# Nanobody design review: phage gp6-like head-tail connector protein

The target was a phage gp6-like head-tail connector protein from an unclassified Gilliamella.

Target sequence: MIVDLEIMKQHLSIDNDLTIHDKLIKSYIQAAHKHIENELNSKIVTSSEQISECGSKKVIYFDESLRQAVYLIVTHWFENRGIISVGNNVNKLPMAVDVLLFPYREHFIG

Starting nanobody, numbered sequentially rather than by an antibody scheme: QVQLQESGGGLVQAGGSLRLSCAASGRTFSILLMGWFRQAPGTEREFVAAIIWSSGTTYYADSVKGRFTISIDKAKNTVYLQMNSLKPEDTAVYYCAATVLYGSGGSEDYWGQGTQVTVSS

Structure prediction before any mutation:
């Protein structure tokens, strides 16, 4: 996982000894990773050795901006995991996520 | 729980300058990021500029790079947008926005009411 479970639990203010949410948090980290890749139409790598596994997709290196985006996404999903909202878009991510991804977006429309 | 108060909008001739301000107030919050968005009639709201509160890292839309400068005064919880070399296409309502963090790890977005900027040719 691109973010360690223990570090993510620290961001959520969850004691490392409390393991009841561990499986859910791991699934959110993996889903946030895939969400960012889909939004950017890119593969995220942590080293140059992984580039050969990416095929023809654009490759981006995992950095602090993307790390903060993962934290925000996972926190948002975790804090809202039991909320059902009529007429509101509860699934809307914080605007900071869009800002952190902005340098990696393509800005031309044909 | 957080309130954003914008100021500094108005009418200006092309080539002129304006400085927008946005002060955040309220109880028990940490600002992650503040920024500016704008919306002209009949268009979608678009990103203008943002700044990460802790690091000072800045982000700009391509249309404003080199002309606009975002800055902060941490003591006043205030973000500024210095807009130079204004063009008629910069005419819009400018919105201040903030993402804040709470001690529980949660986050929340806040938006100002907007301030009109009109650039005449």
């Amino acid at each position: 996982m691109i973010v360690d479970l223990e570090i993510m639990k620290q961001h959520l203010s969850i004691d490392n000894d409390l393991t009841i949410h561990d499986k859910l948090i791991k699934s959110y980290i993996q889903a946030a990773h895939k969400h960012i890749e889909n939004e950017l139409n890119s593969k995220i790598v942590t080293s140059s050795e992984q580039i050969s596994e990416c095929g023809s997709k654009k490759v981006i290196y995992f950095d602090e901006s993307l790390r903060q985006a993962v934290y925000l996404i996972v926190t948002h999903w975790f804090e809202n995991r039991g909320i059902i909202s009529v007429g509101n878009n509860v699934n809307k991510l914080p605007m900071a996520v869009d800002v952190l991804l902005f340098p990696y977006r393509e800005h031309f429309i044909g | 729980q957080v309130q954003l108060q914008e100021s500094g909008g108005g009418l200006v001739q092309a080539g002129g300058s304006l400085r927008l301000s946005c002060a955040a107030s309220g109880r028990t919050f940490s600002i992650l990021l503040m920024g500016w968005f704008r919306q002209a009639p009949g268009t979608e709201r678009e990103f203008v500029a943002a700044i990460i509160w802790s690091s000072g890292t800045t982000y700009y839309a391509d249309s404003v790079k080199g002309r606009f400068t975002i800055s902060i005064d941490k003591a006043k919880n205030t973000v500024y947008l210095q807009m130079n070399s204004l063009k008629p296409e910069d005419t819009a309502v400018y919105y201040c926005a903030a993402t804040v963090l709470y001690g529980s790890g949660g986050s929340e977005d806040y938006w100002g009411q907007g301030t009109q900027v009109t650039v005449s040719s």

All structures and effects on binding described here were computed predictions, not measurements.

## 1. A97I, S104H, G105Y and D109Y

Together, the CDR3 changes A97I, S104H, G105Y and D109Y were predicted to be harmful. In the parent, Asp109 lay against target Pro94 and Met95 and hydrogen-bonded to the Met95 backbone, while the other three residues only grazed the target. Losing that bond may have mattered, but the mutant could not be placed reliably, and no single change could be blamed.

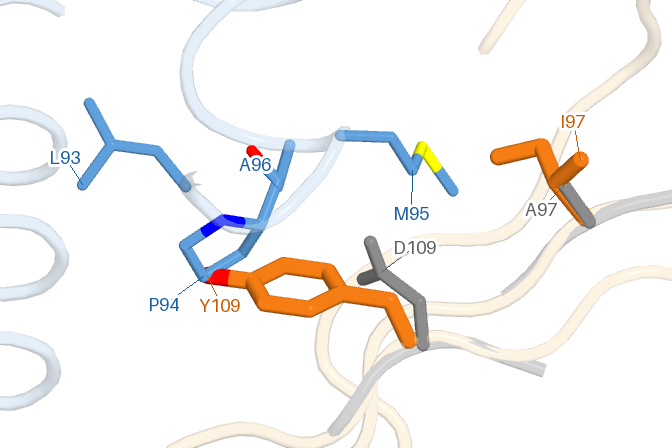
D109Y and A97I laid onto the parent's pose near target Pro94, Met95 and Ala96, with old side chains gray, new ones orange and target residues blue. Throughout, dashed lines are the polar contacts of just the one model drawn; the description keeps to bonds found in a majority of the models.

## 2. I52R

I52R, in CDR2, was predicted to be helpful and was carried forward. Ile52 had only brushed target Leu100, whereas arginine also reached lightly to Ser65 and Gln68. Elsewhere, binder Ala97 settled against target Met95. A long polar side chain probably suited this polar edge of the site, although its contacts were faint.

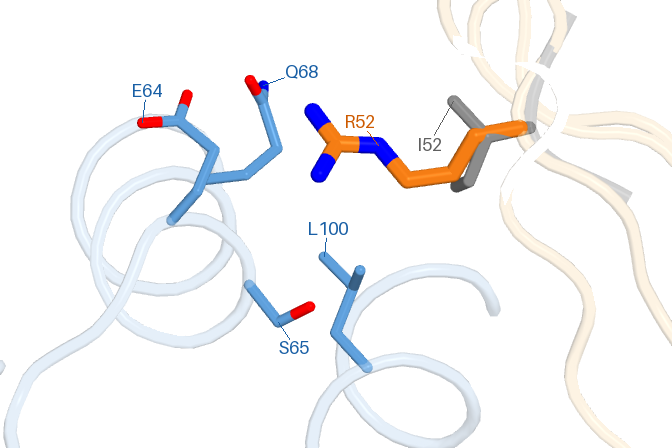
I52R beside target Glu64, Ser65, Gln68 and Leu100.

## 3. A97Y and G105Q

Pairing A97Y with G105Q in CDR3 was predicted to be very harmful. Ala97 had rested on target Met95, and Gly105 had skimmed target His11 and Thr75. Both changes added bulk, and the second removed a flexible glycine, but without a dependable model of the complex the cause remained open.

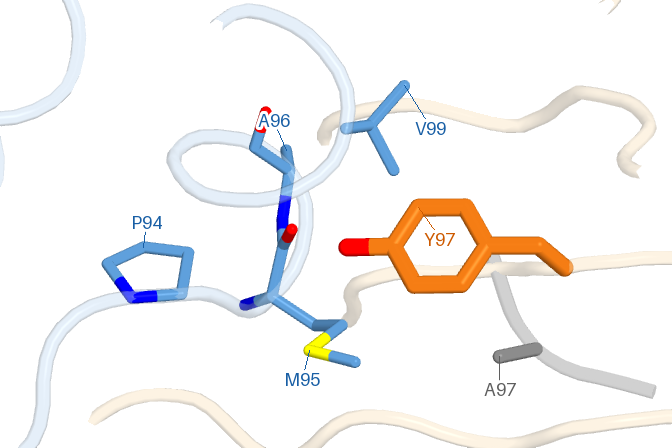
A97Y near target Pro94, Met95, Ala96 and Val99.

## 4. L101W

The CDR3 change L101W was predicted to be harmful, so the parent stayed. Leu101 had made only marginal contact with target Leu72. The larger ring may have been hard to accommodate in this version of the loop, though the mutant's placement was too uncertain to tell.

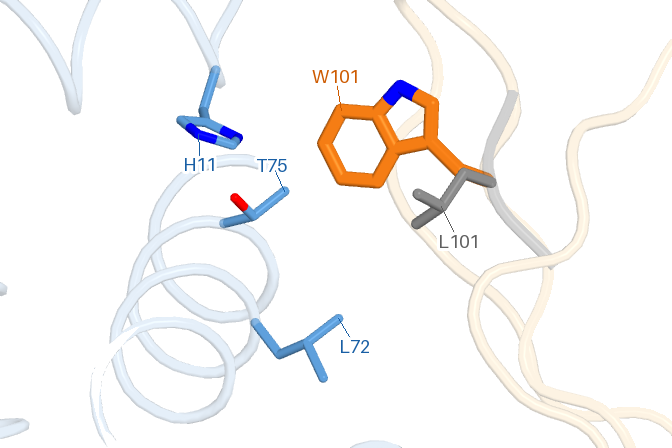
L101W near target His11, Leu72 and Thr75.

## 5. S107N

S107N, also in CDR3, was predicted to be very harmful. Ser107 had lain just within reach of target Leu72 and Pro94, and the mutant had no reliable bound arrangement. Such light contacts did not explain so large an effect.

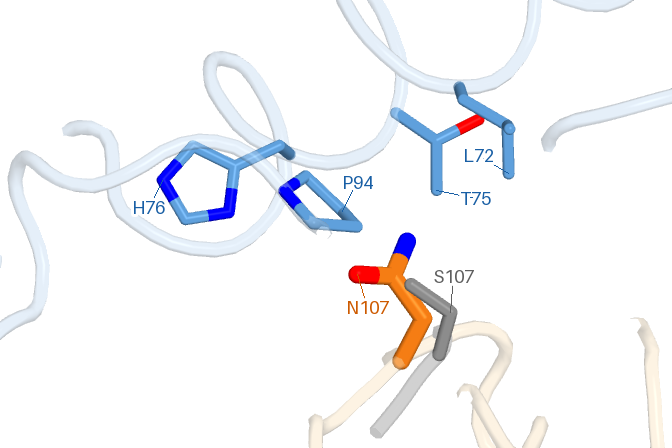
S107N near target Leu72, Thr75, His76 and Pro94.

## 6. A97W and Y102R

The CDR3 pair A97W and Y102R was predicted to be helpful, and this mutant became the parent. Where alanine had covered only target Met95, Trp97 spread across the hydrophobic patch of Met95, Ala96 and Val99. Arg102 formed a salt bridge with target Glu79, whereas tyrosine had lacked a steady partner. Either change could have supplied the benefit.

Neighbouring contacts shifted too. Binder Leu33 and Tyr59 gained packing against target Leu100, and Arg52 bonded to the target's Glu64 backbone. Binder Leu32, Leu33 and Ala50 lost their packing against target Leu72, Met95 and Val99, respectively.

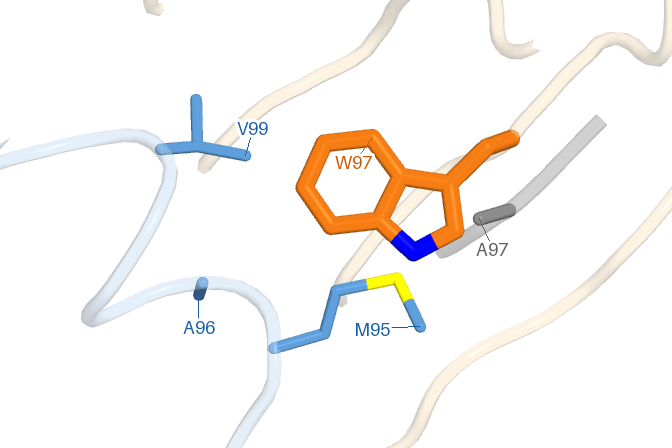
A97W beside target Met95, Ala96 and Val99.

## 7. S55D

In CDR2, S55D was predicted to be helpful and was kept. Neither serine nor aspartate contacted the target consistently, so the benefit was presumably indirect. Binder Arg52 exchanged its bond to the target's Glu64 backbone for packing against that residue and a hydrogen bond to Ser65, while binder Asp62 bonded to target His107. The new negative charge may have helped orient the nearby arginine.

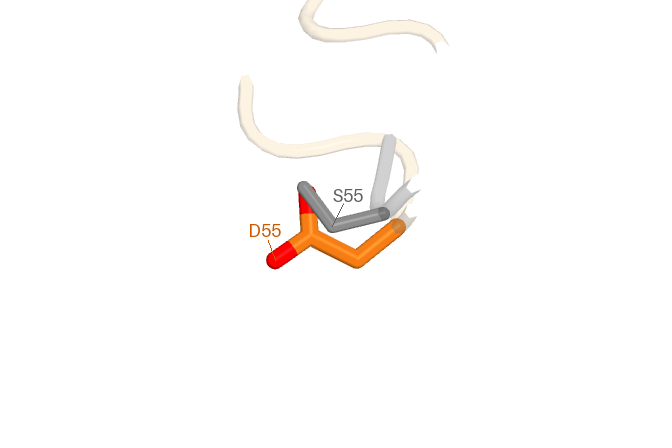
S55D, with no target residue close enough to be drawn.

## 8. W97A

The reversion W97A was predicted to be very harmful, and the parent kept its tryptophan. Alanine gave up the packing across target Met95, Ala96 and Val99, leaving only a glancing contact with Met95. Binder Arg52 also lost its packing against target Glu64, and Asp62 its bond to target His107. New hydrogen bonds from binder Gly106 and Asp109 did not compensate. This single change showed that Trp97 mattered in this parent, probably by covering the hydrophobic patch.

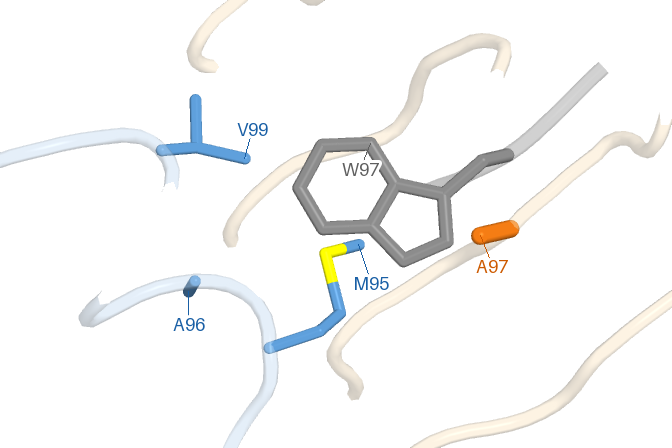
W97A beside target Met95, Ala96 and Val99.

## 9. T57Y, W97A, L101W and G103R

Combining T57Y in CDR2 with W97A, L101W and G103R in CDR3 was predicted to be helpful, and all four were carried forward. Leu101 had only grazed target Leu72, but Trp101 lay against His11, Tyr71, Leu72 and Thr75, a broad surface suited to a large ring. Ala97 retained packing against target Met95 alone. Binder Leu33 joined it there, and binder Leu32 and Thr99 closed onto target Leu72.

Tyr57 made faint contact with target Ser65, where threonine had made no steady contact. Arg103 merely brushed target Ser13, to which the glycine backbone had hydrogen-bonded. Bonds from binder Asp62 and Ser104 were also lost.

W97A and L101W had each been predicted to be harmful alone, the latter in an earlier parent. One reading was that the loop could use a tryptophan at either position, depending on its other residues, but no mutant isolated what made this combination work.

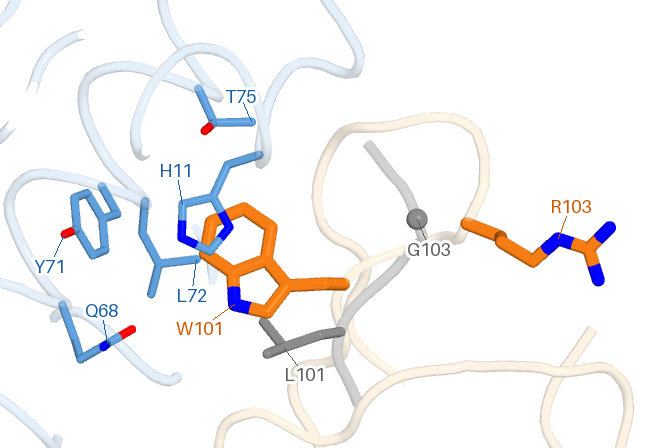
L101W and G103R with target His11, Gln68, Tyr71, Leu72 and Thr75.

## 10. Y59W

Y59W, in CDR2, was predicted to be very harmful. Tryptophan preserved the packing against target Val99, Leu100 and Pro103 but lost tyrosine's hydrogen bond to Ser65. Binder Arg52 and Thr99 also loosened from target Glu64 and Leu72, respectively. The site appeared to favor tyrosine's size and hydroxyl over a larger aromatic surface.

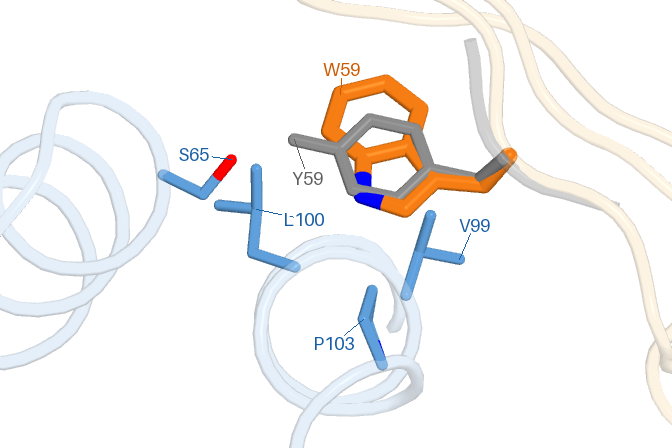
Y59W beside target Ser65, Val99, Leu100 and Pro103.

## 11. R52S

Shortening the CDR2 arginine with R52S was predicted to be harmful. Arg52 had leaned on target Glu64 and hydrogen-bonded to Ser65, while serine held no lasting contact. Together with I52R, this suggested that the position needed reach as well as polarity.

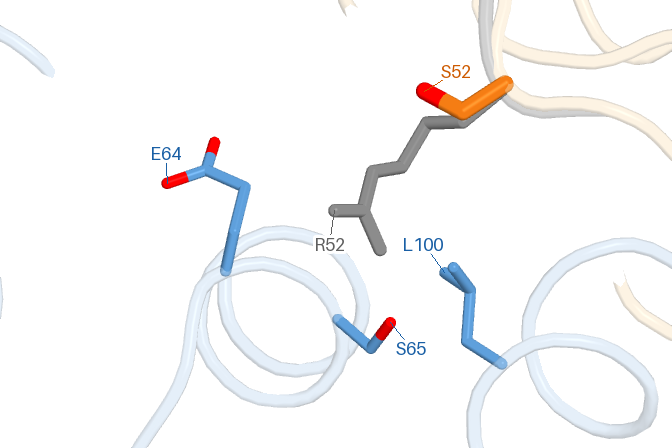
R52S near target Glu64, Ser65 and Leu100.

## 12. L33I

The CDR1 change L33I was predicted to be harmless, but it brought no gain and was not kept. Isoleucine maintained leucine's packing against target Ala96, Val99 and Leu100, though not Met95. Binder Ala97 also eased off Met95, while Ala50 gained packing against target Val99. A similarly sized hydrophobic side chain seemed sufficient here.

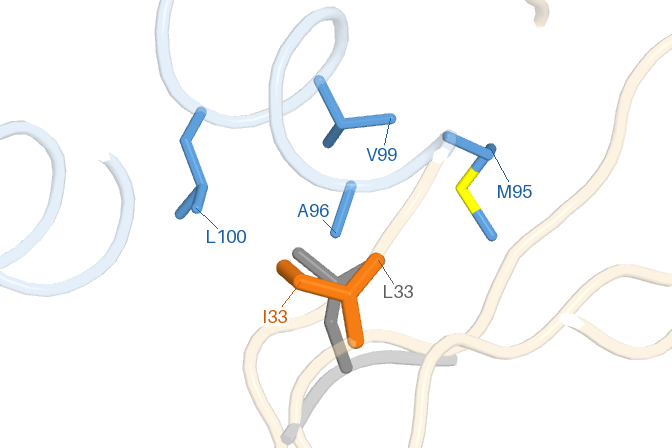
L33I beside target Met95, Ala96, Val99 and Leu100.

## 13. A50V, R102S, S104A and D109N

The mutant carrying A50V in CDR2 and R102S, S104A and D109N in CDR3 was predicted to be very harmful. It removed the arginine that paired with target Glu79 and neutralized the aspartate that bonded to the target's Met95 backbone. Binder Ala50 and Ser104 had made only slight contacts. The lost charges were plausible causes, but the changes were not separated and the complex could not be modelled with confidence.

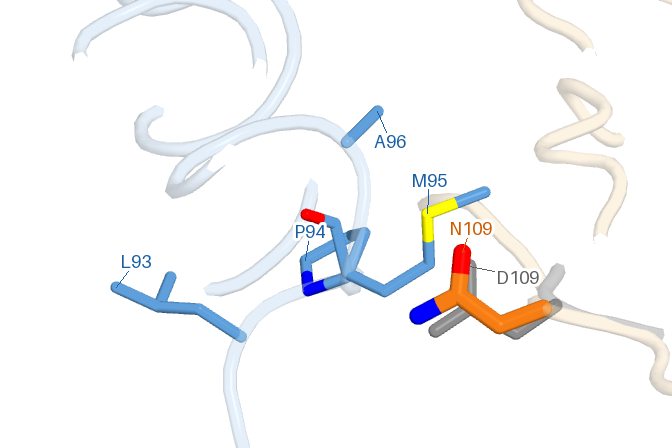
D109N laid onto the parent's pose near target Leu93, Pro94, Met95 and Ala96.

## 14. T99V

T99V, in CDR3, was predicted to be very harmful. Threonine had fitted against target Leu72 and Ala96 and hydrogen-bonded to the Ala96 backbone. Valine, similar in shape but lacking the hydroxyl, kept only the Ala96 packing. Other binder residues also loosened from target Pro94 and Met95, suggesting that the bond helped seat the surrounding interface.

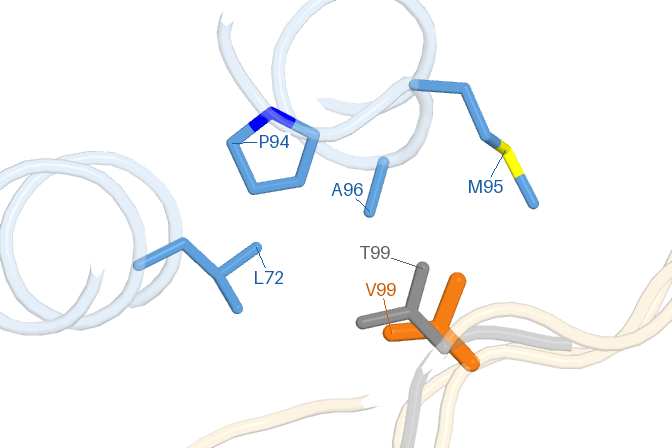
T99V beside target Leu72, Pro94, Met95 and Ala96.

## 15. Y59L, A97G, G106T and D109A

Y59L in CDR2, made with A97G, G106T and D109A in CDR3, was predicted to be very harmful. The changes removed the side-chain groups through which Tyr59 bonded to target Ser65 and through which Ala97 and Asp109 engaged target Met95. They also replaced Gly106, whose backbone had bonded to target Glu79 and the His11 backbone. No trustworthy placement emerged, and any of these changes could have contributed.

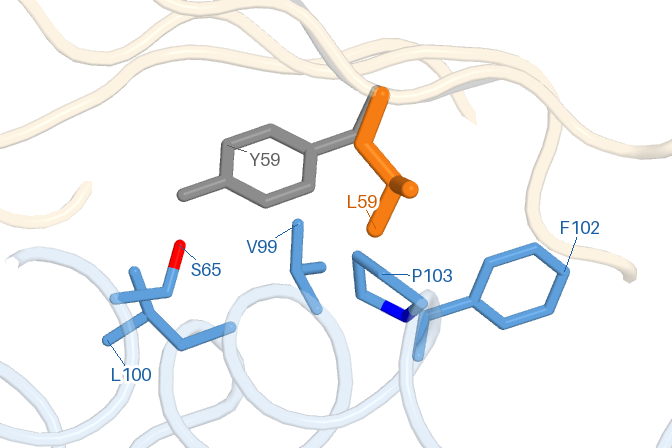
Y59L laid onto the parent's pose near target Ser65, Val99, Leu100 and Pro103.

## 16. A98Y

A98Y, in CDR3, was predicted to be harmful. Alanine had lightly touched target Met95, and tyrosine found no steady partner. Binder Leu33 and Ala97 lost their packing against target Met95, as did Thr99 against target Leu72, so the added bulk may have disturbed the base of the loop.

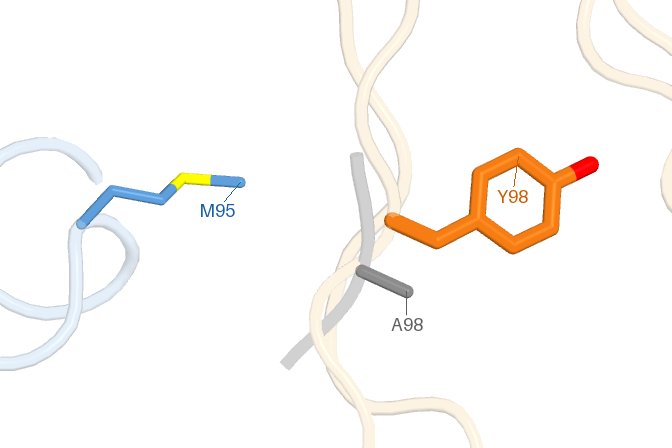
A98Y near target Met95.

## The resulting design

Mutant 9 was the best overall, differing from the start by I52R, S55D, T57Y, L101W, Y102R and G103R. It was predicted to bind far better than the starting nanobody, and its interface was modelled with confidence.

Final sequence: QVQLQESGGGLVQAGGSLRLSCAASGRTFSILLMGWFRQAPGTEREFVAAIRWSDGYTYYADSVKGRFTISIDKAKNTVYLQMNSLKPEDTAVYYCAATVWRRSGGSEDYWGQGTQVTVSS

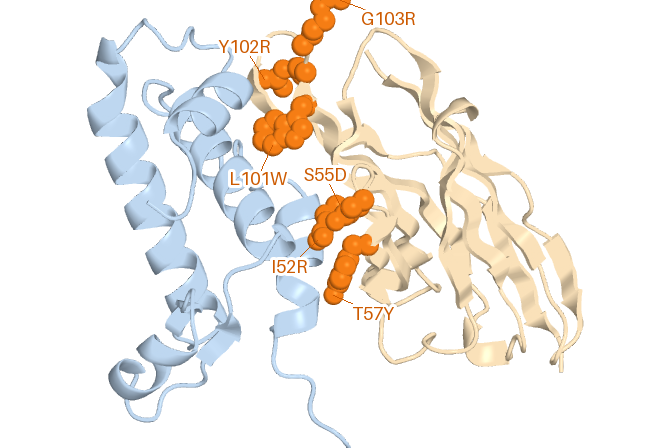
The whole final complex, with the target pale blue, the binder pale orange and side chains that differ from the start as orange spheres.

## What the predictions favored

The predictions favored hydrophobic cover over the target's Met95 to Pro103 stretch, supplied by binder Leu33 (or isoleucine), Tyr59, Ala97 and framework Phe37, Phe47 and Trp111. A CDR3 tryptophan was favored in a context-dependent way, either at 97 over target Met95 or at 101 against target His11, Tyr71, Leu72 and Thr75.

The preferred polar side chains were the hydroxyl-bearing Tyr59 for target Ser65 and Thr99 for the target's Ala96 backbone, and the long Arg52 for target Glu64 and Ser65, with binder Asp55 nearby. The best design also paired binder Arg102 and the Gly106 backbone with target Glu79, and Asp109 with the target's Met95 backbone, although none of these was tested alone.

The changes to avoid were those that removed the hydroxyl at binder position 59 or 99, shortened Arg52, or put tyrosine at 98 or asparagine at 107. Tryptophan changes at 97 and 101 were best judged alongside the rest of the loop, since their effects alone did not foretell the combined result.